# Tuning a minibinder against an Rrf2 family regulator

The target is an Rrf2 family transcriptional regulator from Saganbacteria.

Target sequence: MRFSIKVKYGLQALLELAANYDKKTLKIGEMANKQKIPIRYLEQLLLVLKRRDLVKSVRGKSGGYMLLKRPFEITMLDVVLAFEGAMEFCACSSKVKKKNIVCEVLTEIESCVKEKLSSITLDDMLARDEKSKKLHTYNI

Starting binder: PESDPEEFERLLRELVEDGRIKSEEDVYRRLMVDPELDDVFGRMLRRMPLEEFYRFEDELMRKYLQ

A model of the two together, with the target as the first chain:
């Protein structure tokens, strides 16, 4: 089981935007080069994120992309849903789900996964990354 | 068995022949809504050196999309 690379690259771009929240916009070329994402693929990823109201584009010389919401308001679930669509572990109607033990268990697991994803924000991920860098820096 | 680049080329060729893809931009738009094509694309990005991926991409676009 694996998320699409869209989720990985989308999160990488969003984390760069989050790290610069309220500081500056980022140009697509800067993000693509730093994260090693094919620039035309990143263009489409940013369009998806823009349609989901997670980012906005800014025109002009100082233009580029920025978050539309604060980093603590954007969850991993928001990003997964933007790129994967609905997350359903059992393709059944709600009536059939209640009468089928397999669907009932799969729906329970789905709910756990969604709950965990919704509990992790971009701000949480930045904080974890900062902590990880400090731990590795002490290895001299 | 078919390699990831061979699989991607086959899928792209079929989409071009079907008239669903007419430009390089169409390829990238299609990746957002075509899970089969995007999965192969993602496997190539994970498994190929980036320089090799760009050479393959350029060659493929010239062959089918000019």
């Amino acid at each position: 089981m694996r998320f699409s690379i869209k989720v990985k690259y989308g999160l990488q771009a969003l984390l760069e935007l989050a790290a610069n929240y309220d500081k500056k916009t980022l140009k697509i070329g800067e993000m693509a080069n730093k994260q090693k994402i094919p620039i035309r693929y990143l263009e489409q990823l940013l369009l998806v994120l823009k349609r989901r109201d997670l980012v906005k584009s800014v025109r002009g010389k100082s233009g580029g992309y920025m978050l539309l919401k604060r980093p603590f308001e954007i969850t991993m679930l928001d990003v997964v849903l933007a790129f994967e669509g609905a997350m359903e572990f059992c393709a059944c109607s709600s009536k059939v789900k209640k009468k089928n033990i397999v669907c009932e268990v799969l729906t329970e697991i789905e709910s756990c996964v969604k709950e965990k994803l919704s509990s992790i924000t971009l701000d949480d991920m930045l904080a974890r990354d900062e902590k990880s860098k400090k731990l590795h820096t002490y290895n001299i | 068995p078919e390699s990831d680049p061979e699989e991607f080329e086959r899928l792209l060729r079929e989409l071009v022949e079907d008239g669903r893809i007419k430009s390089e931009e169409d390829v990238y738009r299609r990746l957002m809504v075509d899970p089969e094509l995007d999965d192969v694309f993602g496997r190539m990005l994970r498994r190929m050196p980036l320089e090799e991926f760009y050479r393959f991409e350029d060659e493929l676009m010239r062959k089918y999309l000019q």

All structures and binding outcomes here are computed predictions, not measurements.

## Binder helices 2 and 3

Methionine in place of Leu45, in binder helix 3, appears beneficial to predicted binding. Leucine packs against the target's Ile5, Tyr9 and Pro38, and methionine keeps the latter two. The binder's Leu50 and Phe53 now reach Pro38 too, although its Asp38 stops packing on target Lys6 and hydrogen bonding to target Tyr41. The binder's Arg47 also leaves the like charge of target Arg2. The flexible, unbranched methionine may let the binder settle more closely around the proline. This mutant becomes the baseline.

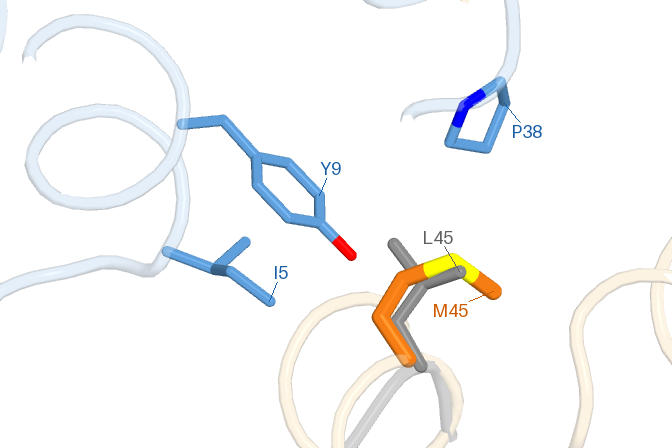
Methionine (new, orange) replaces binder Leu45 (old, gray), with the target's Ile5, Tyr9 and Pro38 in blue. Dashes in these pictures mark polar contacts in a single prediction; the description keeps to bonds found in a majority of the models.

With tyrosine in place of Arg29, in binder helix 2, the predicted affinity improves. Arginine only grazes the target's Gln44, and tyrosine makes no consistent contact. Elsewhere, binder Leu50 picks up target Ile37, while binder Met45 and Arg46 let go of target Tyr9 and Ile5, respectively. These shifts do not clearly explain the gain, which may be indirect. Tyr29 joins Met45 in the baseline.

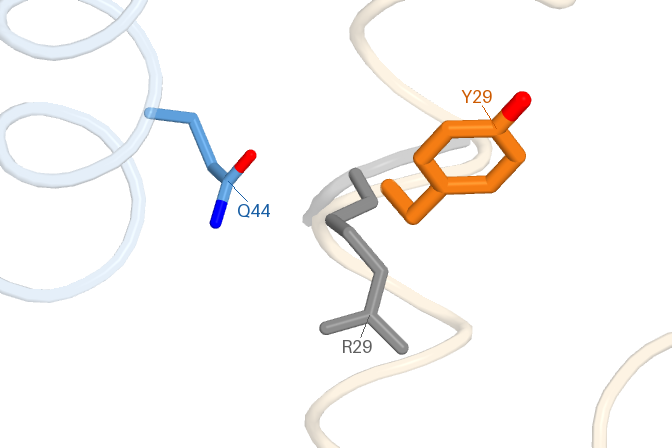
Tyrosine replaces binder Arg29, shown with the target's Gln44.

## Binder helix 4 and the target's Pro38

Next comes phenylalanine in place of Tyr54, and modelled binding worsens sharply. In binder helix 4, this tyrosine packs on the target's Pro38 and hydrogen bonds to the backbone of Ile39. The mutant cannot be placed reliably on the target, so its contacts are unknown. Since phenylalanine lacks only the hydroxyl, that hydrogen bond is probably important. The baseline keeps tyrosine.

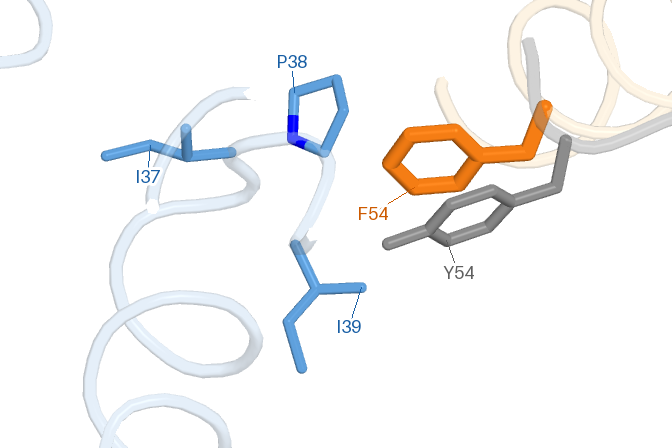
Phenylalanine replaces binder Tyr54, overlaid on the baseline pose with target Ile37, Pro38 and Ile39.

Phenylalanine in place of Leu50 appears highly detrimental to predicted binding. Both side chains pack on the target's Lys36, Ile37 and Pro38 loop, so the informative changes lie elsewhere. Binder Tyr54 loses both its packing and its hydrogen bond, and binder Phe41 leaves target Ile5. New packing of binder Met32 on target Val48, and of Met45 on target Tyr9, evidently does not compensate. The larger ring may push helix 4 out of position, and leucine stays.

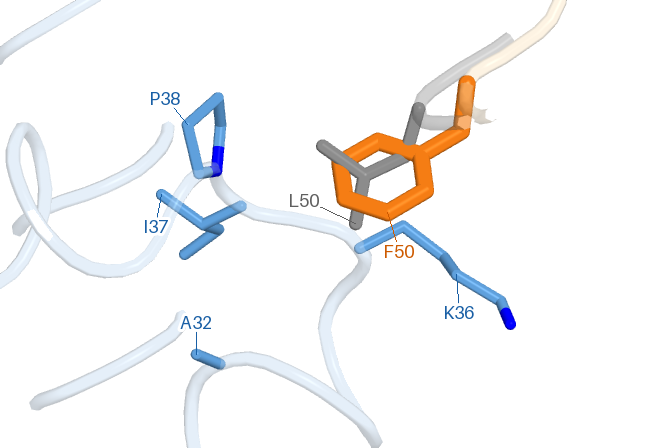
Phenylalanine replaces binder Leu50, shown with target Ala32, Lys36, Ile37 and Pro38.

## The target-facing side of binder helix 3

For the mutant with serine in place of Asp38, computed affinity declines steeply. The binder's aspartate hydrogen bonds to target Ser4, whereas the serine mutant has no dependable pose. Serine can form hydrogen bonds, but it is shorter and uncharged, so reach or charge could be what is missing. Aspartate is retained.

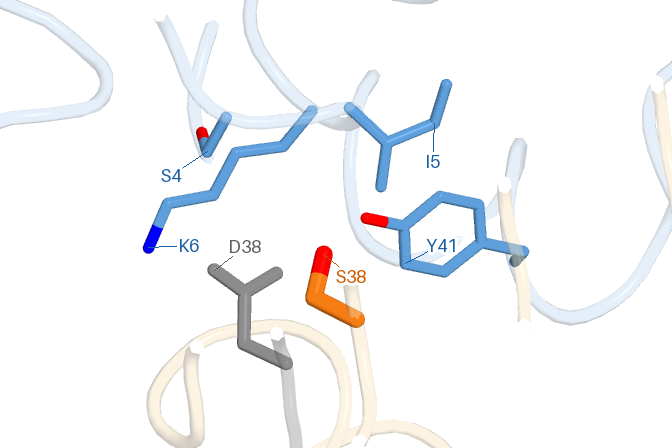
Serine replaces binder Asp38, shown with target Ser4, Ile5, Lys6 and Tyr41.

With phenylalanine in place of Met45, modelled binding is much worse. The binder's methionine rests on target Pro38, and with the ring in its place the binding position becomes uncertain. This site accepts leucine and prefers methionine, so a rigid aromatic group may simply not fit. The baseline is unchanged.

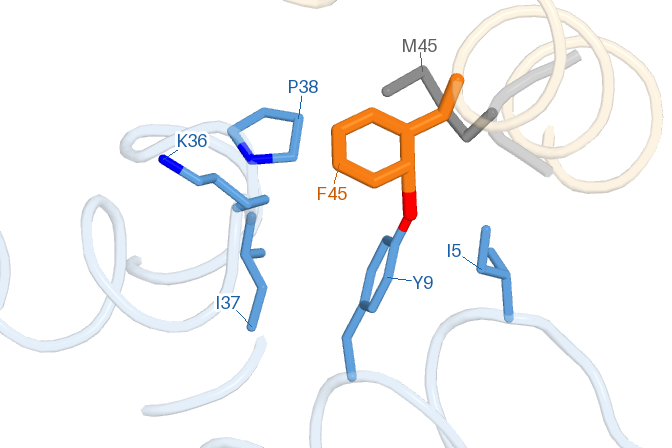
Phenylalanine replaces binder Met45, shown with target Ile5, Tyr9, Lys36, Ile37 and Pro38.

Leucine in place of Gly42 appears very harmful to predicted binding. The binder's glycine just brushes target Ile5, and no trustworthy complex emerges for the mutant. A glycine with little contact can still matter, because having no side chain lets a helix approach closely. Leucine plausibly crowds that space, so glycine stays.

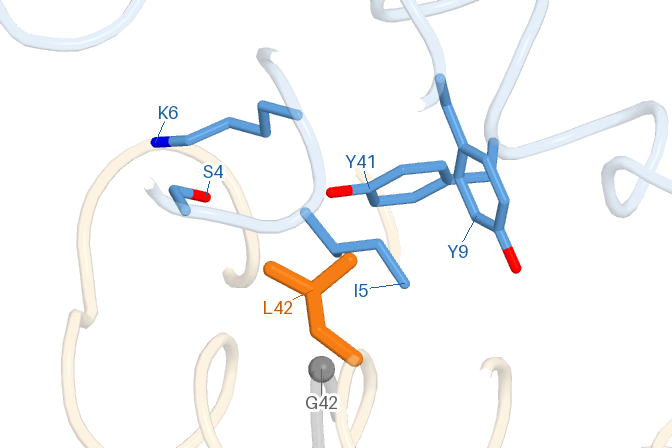
Leucine replaces binder Gly42, overlaid on the baseline pose with target Ser4, Ile5, Lys6, Tyr9 and Tyr41.

For serine in place of Met45, the expected affinity falls a long way. Methionine's packing on target Pro38 gives way to an unresolved pose. A small polar residue probably leaves this hydrophobic spot unfilled. Taken with the phenylalanine mutant, this suggests a need for a nonpolar side chain that is both long enough and adaptable. Met45 remains.

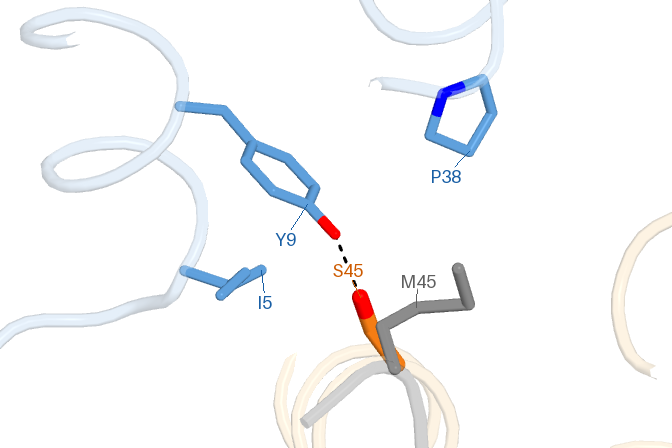
Serine replaces binder Met45, shown with target Ile5, Tyr9 and Pro38.

The next edit is tyrosine in place of the binder's Phe41, and computed binding weakens greatly. Phenylalanine packs against the target's Ile5 and Tyr41, while the mutant has no reliable placement. A buried hydroxyl needs both room and a hydrogen-bond partner, and this patch may offer neither. The group that seems valuable at binder position 54 thus looks costly here, and phenylalanine is kept.

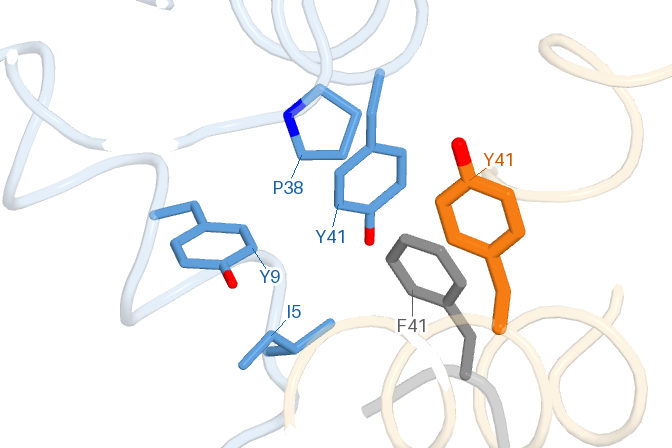
Tyrosine replaces binder Phe41, shown with target Ile5, Tyr9, Pro38 and Tyr41.

## Polar contacts at the target's Ser4 and Ile39

Alanine in place of Asp38 appears strongly detrimental to predicted binding. Its methyl group cannot reproduce the binder's hydrogen bond to target Ser4, and the mutant's pose is uncertain. Like serine, alanine gives up length and charge together, so it cannot tell us which matters. The edit is dropped.

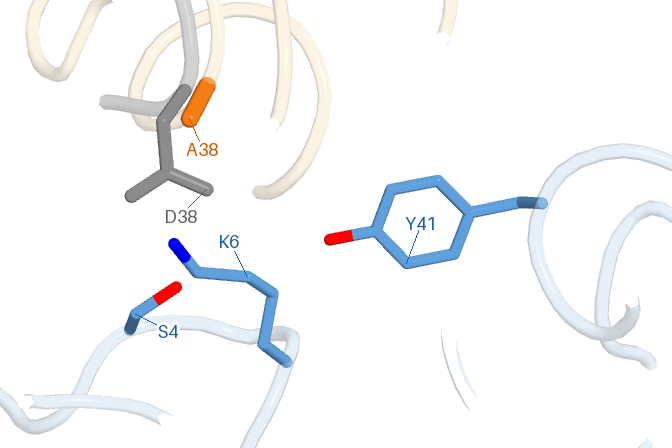
Alanine replaces binder Asp38, overlaid on the baseline pose with target Ser4, Lys6 and Tyr41.

With aspartate in place of Tyr54, the modelled affinity drops heavily, and no convincing pose is found. Aspartate has no ring to lay on target Pro38 and is probably too short to reach the Ile39 backbone. Neither a ring alone nor a short polar group substitutes, which suggests that the binder needs tyrosine's hydroxyl held at the end of its ring. Tyr54 stays.

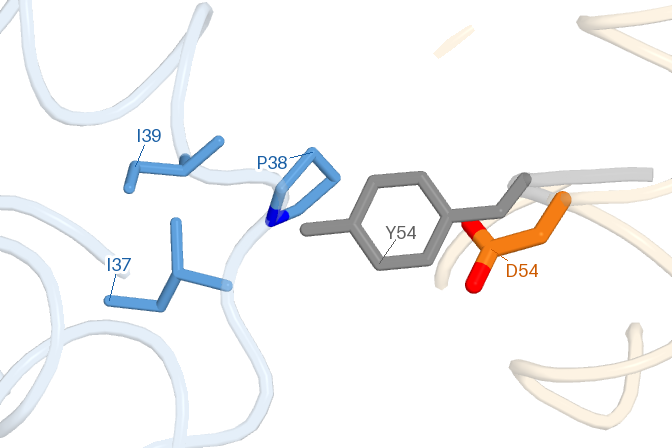
Aspartate replaces binder Tyr54, shown with target Ile37, Pro38 and Ile39.

Now asparagine goes in place of Asp38, and predicted binding is far worse. The binder residue trades its hydrogen bond to target Ser4 for one to target Tyr41, and packs on Lys6. Asparagine is about the size of aspartate but neutral. All three replacements remove the negative charge, so that charge is the likeliest requirement, perhaps because target Lys6, its salt-bridge partner in the starting design, lies nearby. The baseline keeps aspartate.

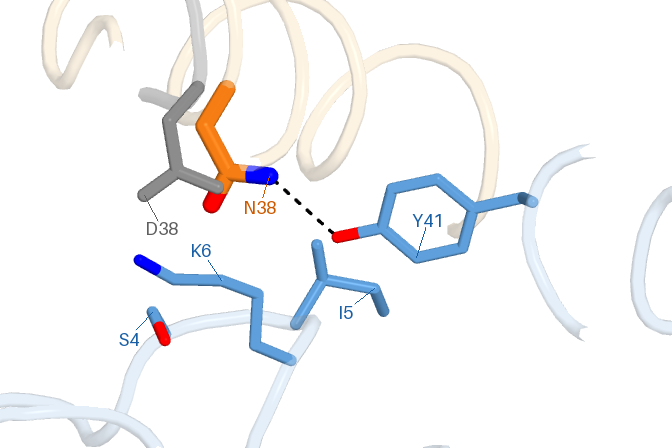
Asparagine replaces binder Asp38, shown with target Ser4, Ile5, Lys6 and Tyr41.

## Packing on the target's Pro38 and Tyr41

Tryptophan in place of Phe53, in binder helix 4, appears favorable for predicted binding. Both rings pack on target Pro38, but tryptophan offers a broader face, and proline rings stack well against aromatic ones. Binder Arg46 also regains its packing on target Ile5 and its hydrogen bond to the Phe3 backbone. Better coverage of the proline is a plausible source of the gain. Trp53 enters the baseline alongside Tyr29 and Met45.

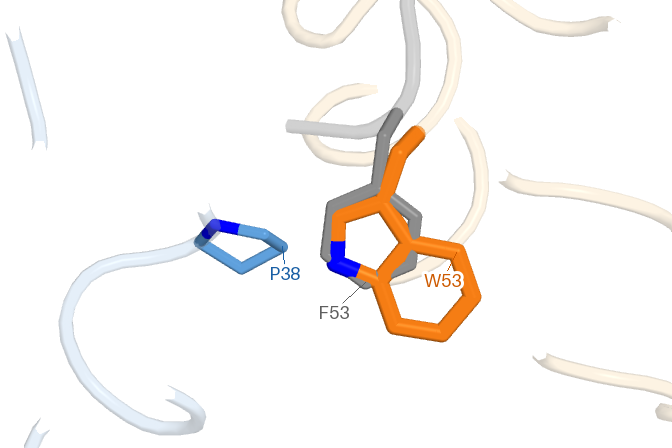
Tryptophan replaces binder Phe53, shown with target Pro38.

For the mutant with lysine in place of Leu31, computed affinity declines severely. This leucine in binder helix 2 packs on target Tyr41, and the lysine mutant cannot be positioned with confidence. Burying a charge in a hydrophobic contact is costly, and the target's nearby positive residues may add repulsion. Leucine is retained.

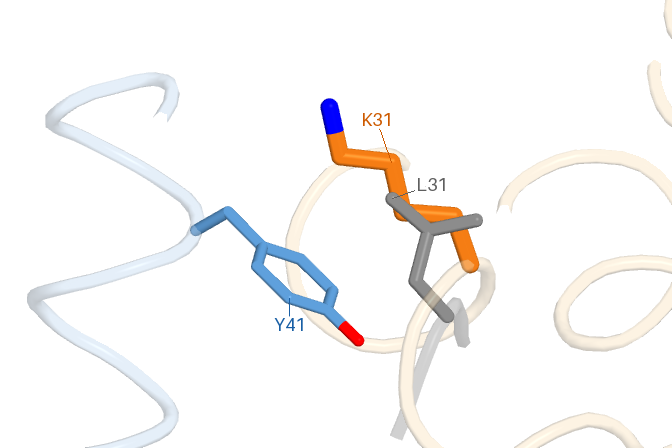
Lysine replaces binder Leu31, overlaid on the baseline pose with target Tyr41.

## The target's N-terminus and Pro38

With glutamine in place of Arg43, in binder helix 3, modelled binding holds about level. Either residue only skims the target's Arg2, so removing the charge seems to matter little. Binder Arg46 loses its contacts with target Phe3 and Ile5 at no evident cost. With nothing gained, the baseline stands.

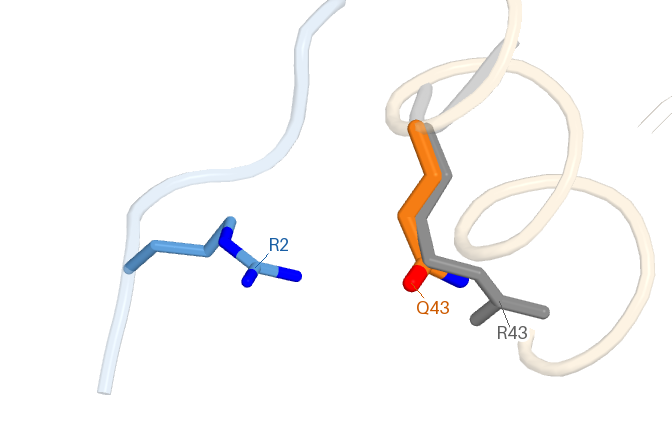
Glutamine replaces binder Arg43, shown with target Arg2.

Serine in place of Arg46 appears inconsequential for predicted binding. The binder's arginine packs on target Arg2 and Ile5 and hydrogen bonds to the Phe3 backbone, while serine makes no lasting contact. Arginine also puts two positive charges close together, so its benefits and costs may cancel. This makes its contacts an unlikely explanation for the gain from Trp53. Arg46 stays.

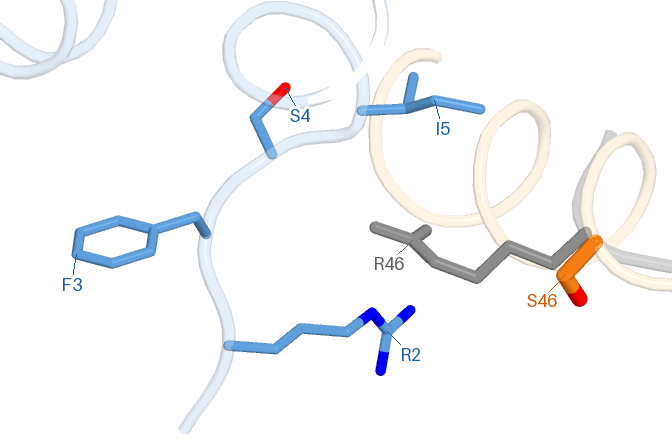
Serine replaces binder Arg46, shown with target Arg2, Phe3, Ser4 and Ile5.

For methionine in place of Trp53, the expected affinity declines sharply. Methionine still touches target Pro38, but the rest of the interface shifts. Binder Tyr28 moves from target Tyr41 to Gln44, and binder Asp38 swaps target Ser4 for Tyr41. Binder Phe41 loses target Ile5, while Met45 gains target Tyr41. A broad aromatic face on the proline may steady the whole pose in a way that a flexible chain cannot. Tryptophan is kept.

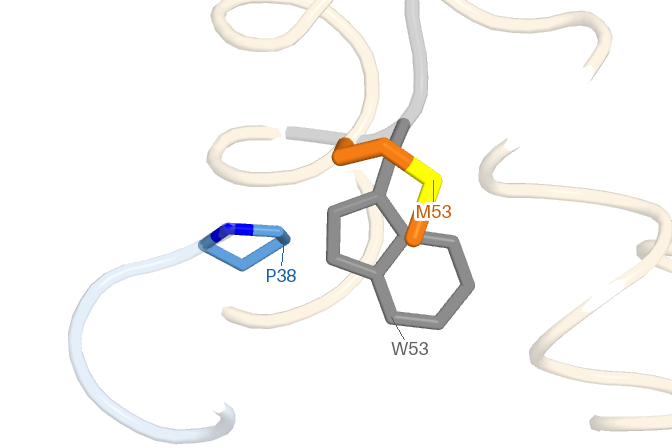
Methionine replaces binder Trp53, shown with target Pro38.

## What this target asks of a binder

The best design carries Tyr29, Met45 and Trp53. It is predicted to bind far better than the starting design, with a confidently modelled interface.

Final binder: PESDPEEFERLLRELVEDGRIKSEEDVYYRLMVDPELDDVFGRMMRRMPLEEWYRFEDELMRKYLQ

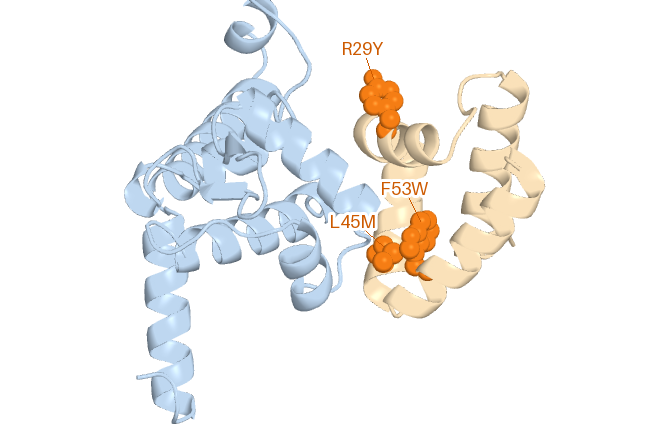
The final complex has the target in pale blue, the binder in pale orange and the side chains that differ from the start as orange spheres.

The predictions favor close packing around the target's Pro38. On the binder, that means flexible methionine at 45, leucine at 50, a broad aromatic ring at 53 and tyrosine at 54, where it can hydrogen bond to the target's Ile39 backbone.

Against the target's Ile5 and Tyr41, they favor nonpolar binder residues, Leu31 and Phe41, with glycine leaving room at 42. Beside target Ser4 and Lys6, they favor a negatively charged aspartate at binder position 38.

Binder helix 2 also supplies a salt bridge from Glu24 to target Arg40, and packing from Tyr28 and Met32 around target Tyr41, though none of these positions is varied here. Tyrosine is favored over arginine at binder position 29 for unclear reasons, and positions 43 and 46 look tolerant.

On the binder, the predictions argue against extra bulk at 42, 45 or 50, a small polar residue at 45, and a charge at 31 or hydroxyl at 41. They also disfavor losing the charge at 38, the ring at 53 or the hydroxyl at 54.